Engineer: The target is a flavodoxin-like domain-containing protein from Thermococci.

Target sequence: MKVCIIYDSKHGTTEKVARAIKETIEKYANVDVVRVSEVKSLKACELVIIGTPIYYERPLKSVLEFLEKHSEELEKKKVAIFIVYFAIAFGSLVRWHIQNHYIKPLRERIHGEIVGTLVLRGGIGNIREGEIEKARRWAFRLLDF

Starting binder sequence: NENLSEGERERRERERQEMLKIMRGSLRYLGREIIEDIRAGRPDPNKIAYWILLLAQYLALAAQ

Predicted starting complex, target first:
């Protein structure tokens, strides 16, 4: 299976998650980690994992533009999404806000099969190991092993 | 932390200032949406409550 982890990152936290996912699954799959600006072709990708931080209440514009540009090709593929957002209090209000304001713009731009969505908490250039481990377990489940 | 090197203190302060900047941006963005909702006759209590929570967290971080 070819897995393409496609992301953008401002302070390195989302990149760190993307590389941890690759490290976890690369002995079971052929895995590339590529920034949105450096993607040349999705043709070989069977599973596409999209990663973005949330700044100013939205995914990075570069990631949204990537999804728009490649929407027809992505429709034919399995897509998974992860976001990294800054620490805000927990509870049903926060979960509702994440789904309706952070995830929705991504879902609206993906017209094919979304096989997984993950929400991670991070800081500027750092992320707790527990959140990294959550991402590793999530990625392992995406391989349907 | 008082045991940190001067370089580490400077890095943590830069990170704190960047977080405050991002939180201000979120507060402005949500504030505009809340006003637009009210003008459209569709106020959203959940969005307002979230904005108040974010403001409280911003003020707490800013006071450090």
């Amino acid at each position: 299976m070819k897995v393409c982890i496609i992301y953008d990152s401002k302070h390195g936290t989302t990149e760190k998650v993307a590389r941890a996912i690759k490290e976890t699954i690369e002995k079971y799959a052929n895995v590339d980690v590529v920034r949105v600006s450096e993607v040349k072709s999705l043709k070989a990708c069977e599973l596409v994992i999209i990663g973005t931080p949330i700044y100013y209440e939205r995914p990075l514009k570069s990631v949204l533009e990537f999804l728009e540009k490649h929407s027809e090709e992505l429709e034919k593929k399995k897509v998974a999404i992860f976001i990294v957002y800054f620490a805000i209090a927990f509870g049903s209000l926060v979960r509702w806000h994440i789904q309706n304001h952070y995830i929705k713009p991504l879902r609206e731009r993906i017209h094919g099969e979304i096989v997984g969505t993950l929400v991670l908490r991070g800081g500027i250039g750092n992320i707790r190991e527990g959140e990294i481990e959550k991402a590793r377990r999530w990625a392992f489940r995406l391989l349907d092993f | 932390n008082e045991n940190l090197s001067e370089g580490e203190r400077e890095r943590r302060e830069r990170e704190r200032q960047e977080m405050l900047k991002i939180m201000r941006g979120s507060l402005r963005y949500l504030g505009r949406e809340i006003i637009e909702d009210i003008r459209a006759g569709r106020p959203d209590p959940n969005k307002i409550a979230y904005w108040i929570l974010l403001l409280a967290q911003y003020l707490a971080l800013a006071a450090q």

All structures and binding outcomes here are computed predictions, not experimental measurements.

The first round is p.Lys47Asp, in the binder's second helix. How does it fare?

Analyst: Predicted affinity rises sharply, and this becomes the running best. Lys47 only grazes the target's His101, whereas aspartate hydrogen-bonds to it and rests against target Trp96. A short hydrogen-bond acceptor seems to suit this spot better than a long cation. Elsewhere, binder Tyr50 gains target Val94, while binder Glu18 loses its hydrogen bond to target His11 and binder Leu30 leaves target Glu57.

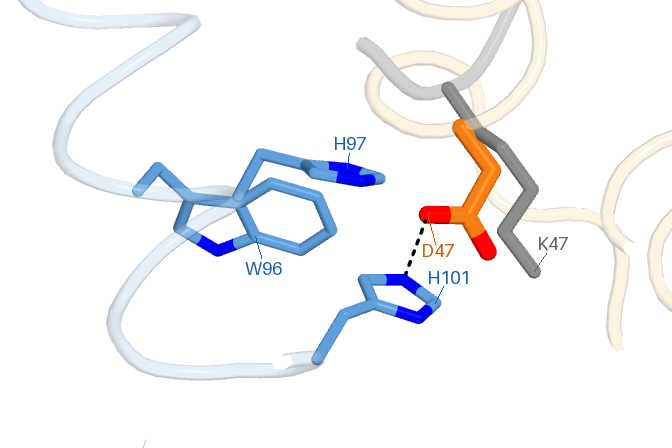
Close-up of p.Lys47Asp, with the old side chain gray, the new one orange, and target Trp96, His97 and His101 blue. Only one of the repeated predictions is pictured each time, with dashes for its possible hydrogen bonds; the text follows the consensus of the predictions, so the two can differ.

Engineer: What about p.Tyr50Ala, a turn along that helix?

Analyst: It ranks far lower. Tyr50 lies against the target's Ile88, Leu93, Val94 and His97 and hydrogen-bonds to its Tyr102. The variant cannot be placed reliably on the target, probably because a methyl group leaves this largely hydrophobic patch unfilled.

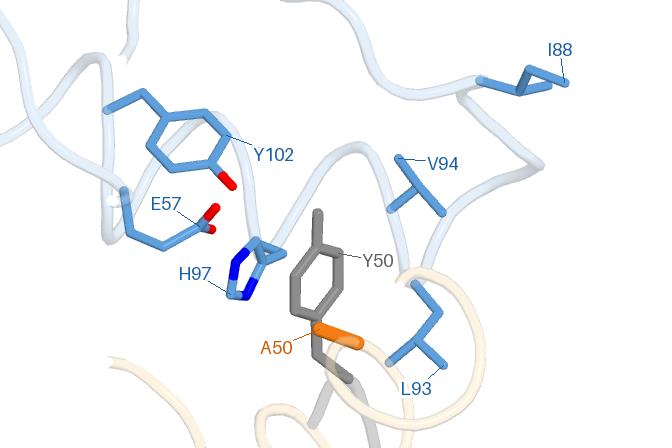
The p.Tyr50Ala site with target Ile88, Leu93, Val94, His97 and Tyr102.

Engineer: And p.Tyr50Phe at the same position?

Analyst: Computed binding goes down, so the running best stands. The ring still meets target Ile88, Val94 and His97, but loses Leu93 and the hydrogen bond to Tyr102. Binder Leu53 also leaves target Ala89. New contacts, including binder Met23 and Leu54 with target Phe86, apparently do not compensate in this design.

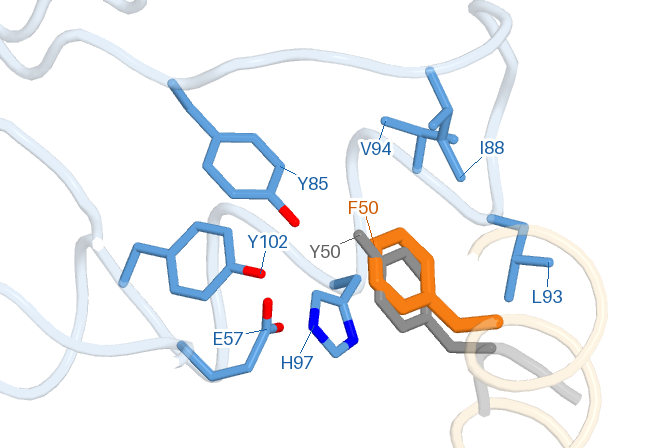
Target Ile88, Leu93, Val94, His97 and Tyr102 around p.Tyr50Phe.

Engineer: In the first helix, what does p.Met19Leu/p.Ile22Ala do?

Analyst: The pair is computed to be strongly unfavorable. In the running best, Met19 touches target Phe86 and Ile124, and Ile22 touches target Tyr55. No dependable binding geometry emerges for the variant. Shorter side chains may fail to reach those hydrophobic partners, but neither mutation can be blamed alone.

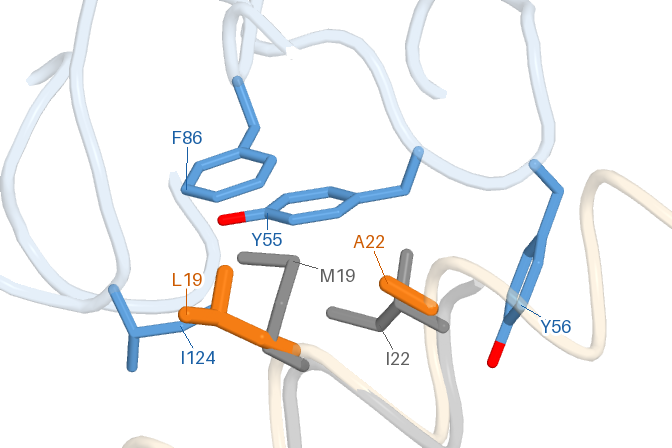
The p.Met19Leu/p.Ile22Ala variant laid onto the earlier pose, with target Tyr55, Phe86 and Ile124.

Engineer: How does p.Tyr29Arg compare, farther along that helix?

Analyst: It is predicted to bind far more weakly. Tyr29 lies against target Glu57 and Arg58, and with arginine the binder's placement becomes uncertain. Losing the ring may be the main cost, perhaps with added repulsion from target Arg58.

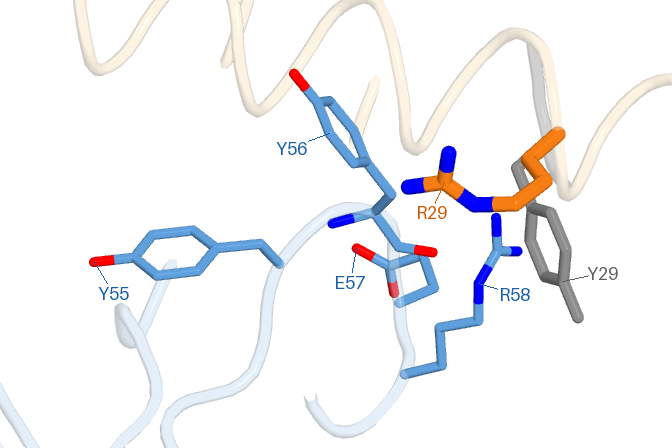
The p.Tyr29Arg variant laid onto the earlier pose, beside target Tyr56, Glu57 and Arg58.

Engineer: What happens with p.Ser26Met/p.Asn46Asp, one mutation in each helix?

Analyst: Predicted affinity falls steeply. Ser26 hydrogen-bonds to target Glu57, and Asn46 sits against target Leu93 and Trp96. The variant has no trustworthy pose. Methionine cannot replace the hydroxyl's bond, and aspartate would put a charge beside nonpolar groups, so either or both could be responsible.

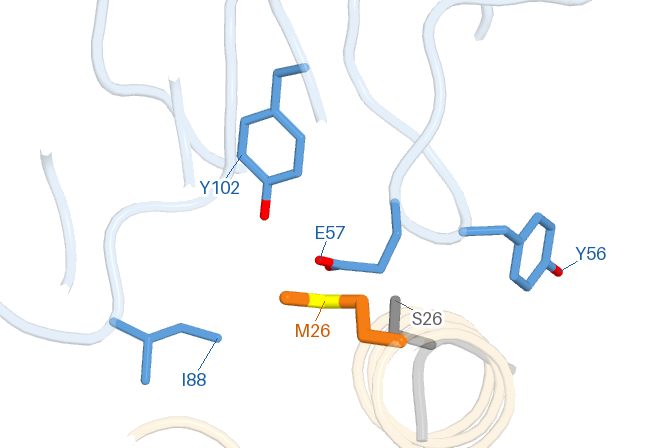
Close-up of p.Ser26Met with target Tyr56, Glu57, Ile88 and Tyr102.

Engineer: And p.Leu54Lys, in the second helix?

Analyst: That ranks far below the running best. Leu54 leans on target Ile88, and the lysine variant finds no convincing placement. The likely cost is burying a charge against a hydrocarbon side chain.

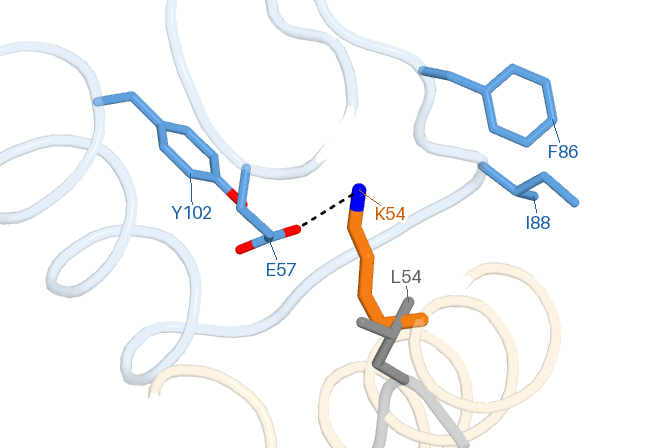
The p.Leu54Lys site with target Glu57, Phe86, Ile88 and Tyr102.

Engineer: What does p.Glu15Met do in the first helix?

Analyst: Computed binding goes down a long way. Glu15 only brushes target Ile124, yet with methionine the complex cannot be modelled with confidence. So light a contact does not explain the loss.

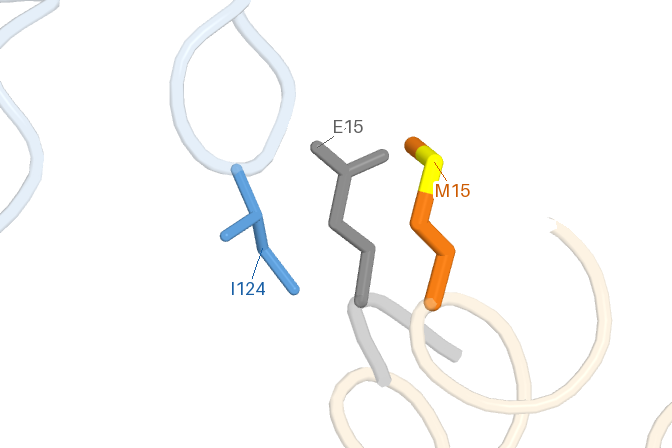
Close-up of p.Glu15Met beside target Ile124.

Engineer: How about p.Glu15Leu?

Analyst: It too is computed to be highly unfavorable. Leucine makes fuller contact with target Ile124, although binder Tyr50 loses target Val94. Since both nonpolar replacements fare badly, glutamate's charge or polarity may matter in a way the contacts do not show.

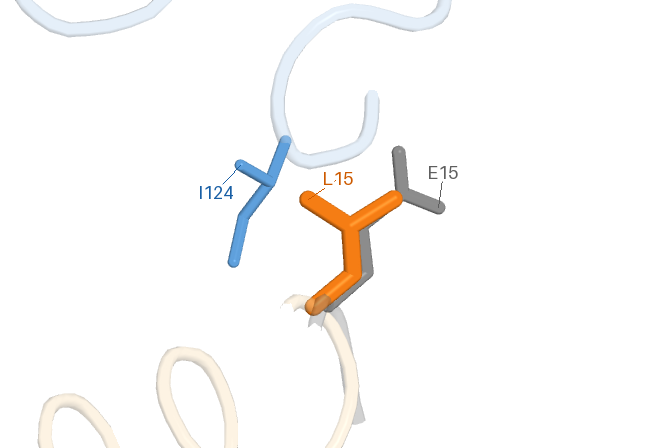
Close-up of p.Glu15Leu beside target Ile124.

Engineer: Staying in that helix, what about p.Ile22Met?

Analyst: Predicted affinity is essentially unchanged, so Ile22 stays. Methionine keeps the contact with target Tyr55 and also reaches target Phe86. Either hydrophobic side chain seems adequate beside these rings, and the extra reach brings no clear benefit.

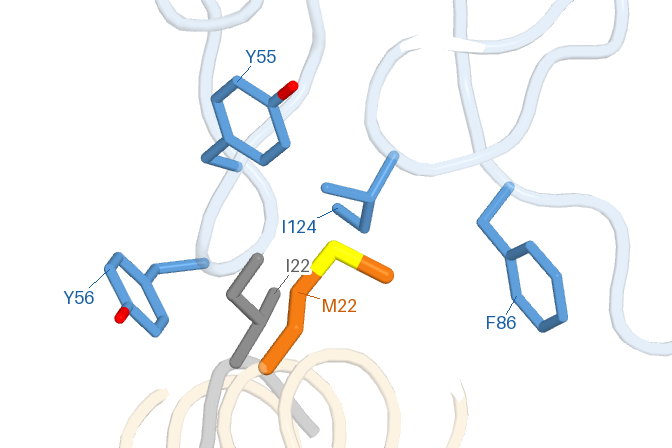
Target Tyr55, Tyr56, Phe86 and Ile124 around p.Ile22Met.

Engineer: And p.Lys21Tyr/p.Ile22Arg, in the same stretch?

Analyst: The pair ranks lower. Binder position 21 has no stable target contact with either residue. Arg22 gives up target Tyr55, hydrogen-bonds to the backbone of target Tyr56 and lies against target Arg58, with the binder in a different pose. Like charges in close contact may outweigh the new bond, though the mutations are not separated.

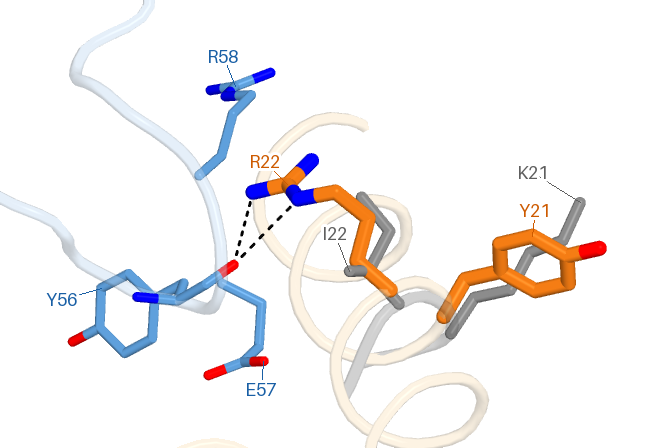
The p.Lys21Tyr/p.Ile22Arg sites, with the old binder laid onto the new pose, near target Tyr56, Glu57 and Arg58.

Engineer: Back at binder position 29, how does p.Tyr29His fare?

Analyst: Predicted affinity falls a great deal. Tyrosine's contacts with target Glu57 and Arg58 give way to an uncertain pose. Together with the arginine result, this suggests that the site favors tyrosine's broad ring, which a smaller, more polar ring does not replace.

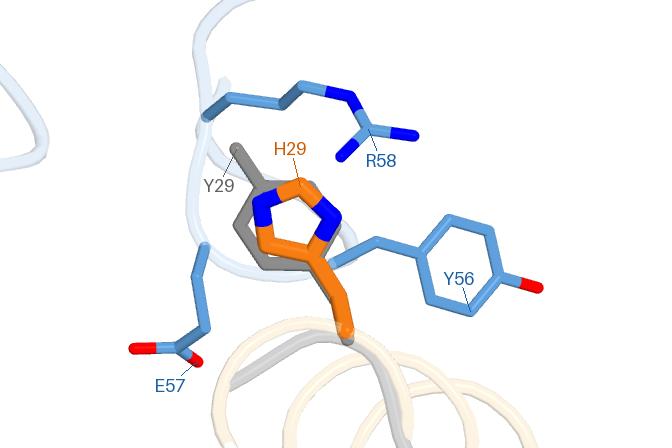
The p.Tyr29His variant laid onto the earlier pose, with target Tyr56, Glu57 and Arg58.

Engineer: What comes of p.Gly25Lys/p.Leu54Phe, spanning both helices?

Analyst: It ranks about level and is not carried forward. Lys25 rests on target Tyr56, which glycine hardly reaches, and Phe54 keeps leucine's contact with target Ile88. Meanwhile, binder Ser26 loses its hydrogen bond to target Glu57, and binder Leu30 shifts from target His97 to Glu57. Gains and losses may cancel.

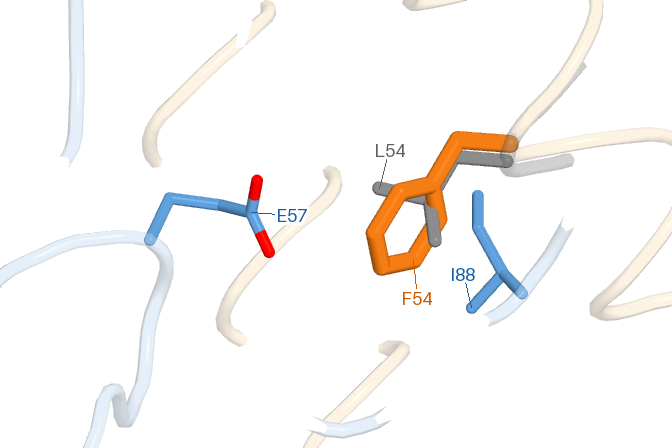
Close-up of p.Leu54Phe with target Glu57 and Ile88.

Engineer: And p.Asn46Leu, near the start of the second helix?

Analyst: It is predicted to bind more weakly. Both side chains touch target Leu93 and Trp96, so the contacts leave this unexplained. Asparagine's size or polarity may better suit the start of the helix.

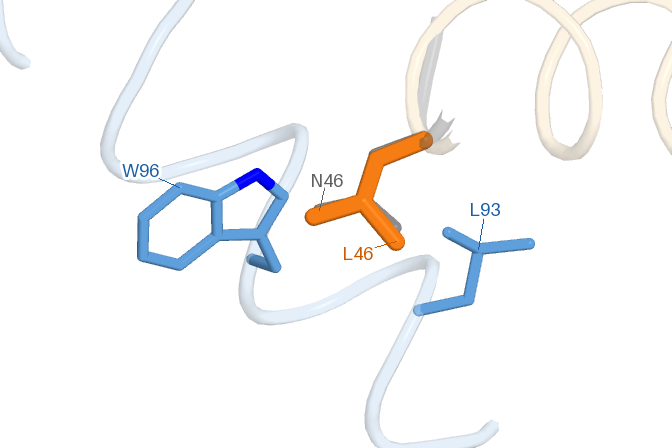
The p.Asn46Leu site with target Leu93 and Trp96.

Engineer: What about p.Asp44Asn, in the loop between the helices?

Analyst: Computed binding goes up, and the mutation joins p.Lys47Asp in the running best. Asp44 lies against target Trp96, while asparagine only skims it, so closer contact is not the explanation. Removing a negative charge near that ring and binder Asp47 may help.

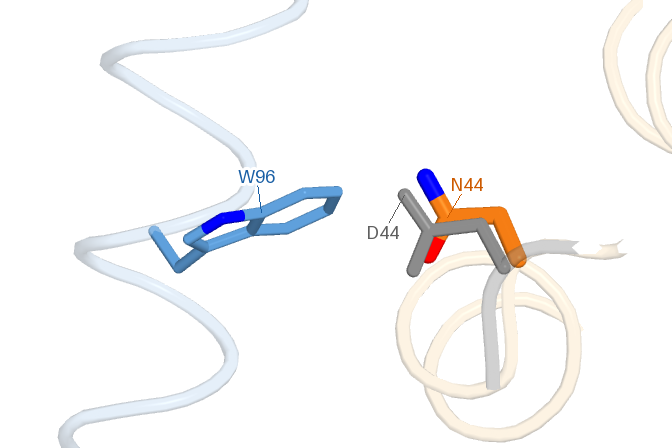
Close-up of p.Asp44Asn beside target Trp96.

Engineer: How does p.Tyr50Phe/p.Gln57Ala do, both in the second helix?

Analyst: It is predicted to bind more tightly, and both mutations enter the running best. Phe50 keeps target Ile88 and His97, trades Val94 for Leu93 and lacks the bond to Tyr102. Ala57 touches target Ile88 as glutamine does, and binder Ile22 gains target Phe86.

Since p.Tyr50Phe alone ranks lower in its earlier round, small, helix-favoring alanine may supply the benefit. But the binder now also carries Asn44, so the credit cannot be assigned cleanly.

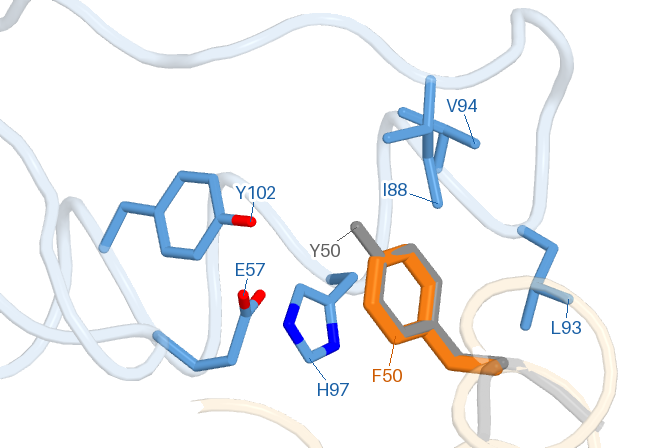
Close-up of p.Tyr50Phe with target Ile88, Leu93, Val94, His97 and Tyr102.

Engineer: What does p.Asp47Asn do in that helix?

Analyst: Computed binding holds about steady, and Asp47 stays. Asparagine preserves both the contact with target Trp96 and the hydrogen bond to target His101, suggesting that shape and hydrogen bonding matter more here than negative charge. Binder Glu33 also gains a bond to that histidine, while binder Ile22 loses target Phe86.

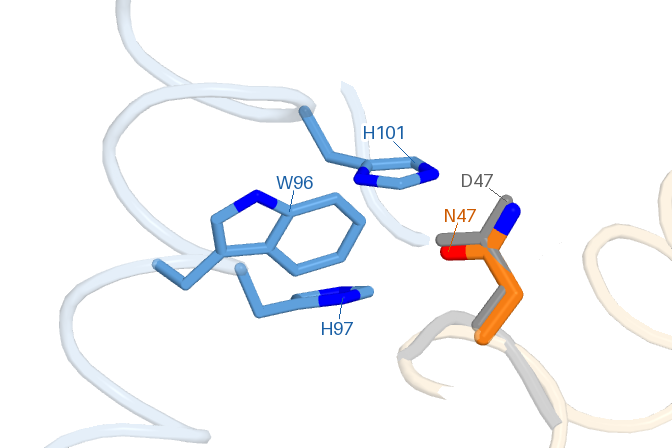
Target Trp96, His97 and His101 around p.Asp47Asn.

Engineer: And p.Glu18Lys, in the first helix?

Analyst: Predicted affinity falls sharply. In the running best, Glu18 hydrogen-bonds to target His11 and touches both it and target Ile124. Lysine retains only Ile124, which also loses binder Met19 and gains binder Ile22. Lysine's charged amine cannot accept a hydrogen bond, which plausibly costs it the histidine.

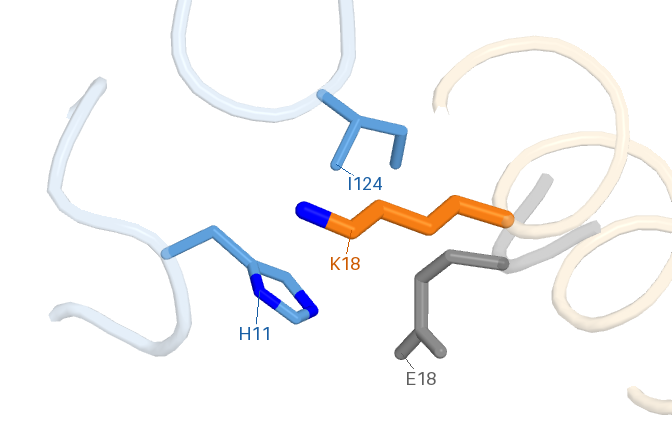
The p.Glu18Lys site with target His11 and Ile124.

Engineer: Which design ranks highest overall?

Analyst: The one carrying p.Asp44Asn/p.Lys47Asp/p.Tyr50Phe/p.Gln57Ala. It ranks far higher than the start, and its interface is predicted with confidence.

Final binder sequence: NENLSEGERERRERERQEMLKIMRGSLRYLGREIIEDIRAGRPNPNDIAFWILLLAAYLALAAQ

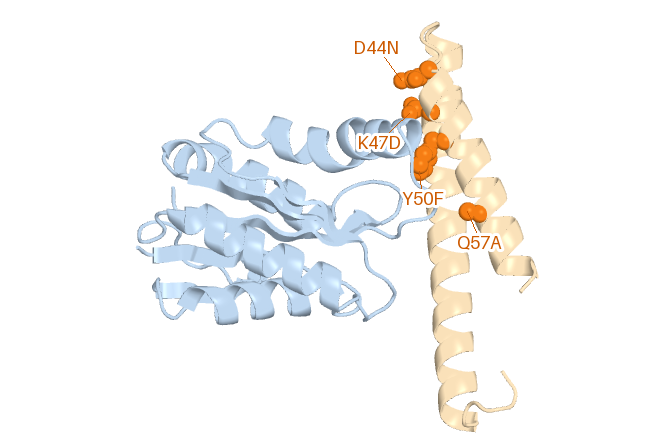
The whole final complex, with the target pale blue, the binder pale orange and side chains that differ from the start as orange spheres.

Engineer: What does this target want from a binder?

Analyst: The predictions favor nonpolar cover from the second helix over the target's Ile88, Ala89, Leu93 and His97. That means an aromatic ring at binder position 50, supported by Leu53 and a hydrophobic residue at 54, with Phe50 favored in the company of Ala57 and Asn44. Near target Trp96 and His101, they favor short polar side chains: aspartate or asparagine at binder position 47, and asparagine at 44 and 46.

Along the binder's first helix, they favor Glu15, Glu18 facing target His11, and Tyr29, which lies against target Tyr56 in the final design. Binder Met19 and isoleucine or methionine at 22 cover target Tyr55, Phe86 and Ile124, while binder Ser26 bonds to target Glu57, though the evidence for positions 19 and 26 comes only from paired mutations.

They disfavor lysine at binder positions 18, 47 and 54, arginine or histidine at 29 and probably arginine at 22, alanine at 50, and the nonpolar replacements at 15 and 46, even though hydrophobic target residues lie close by.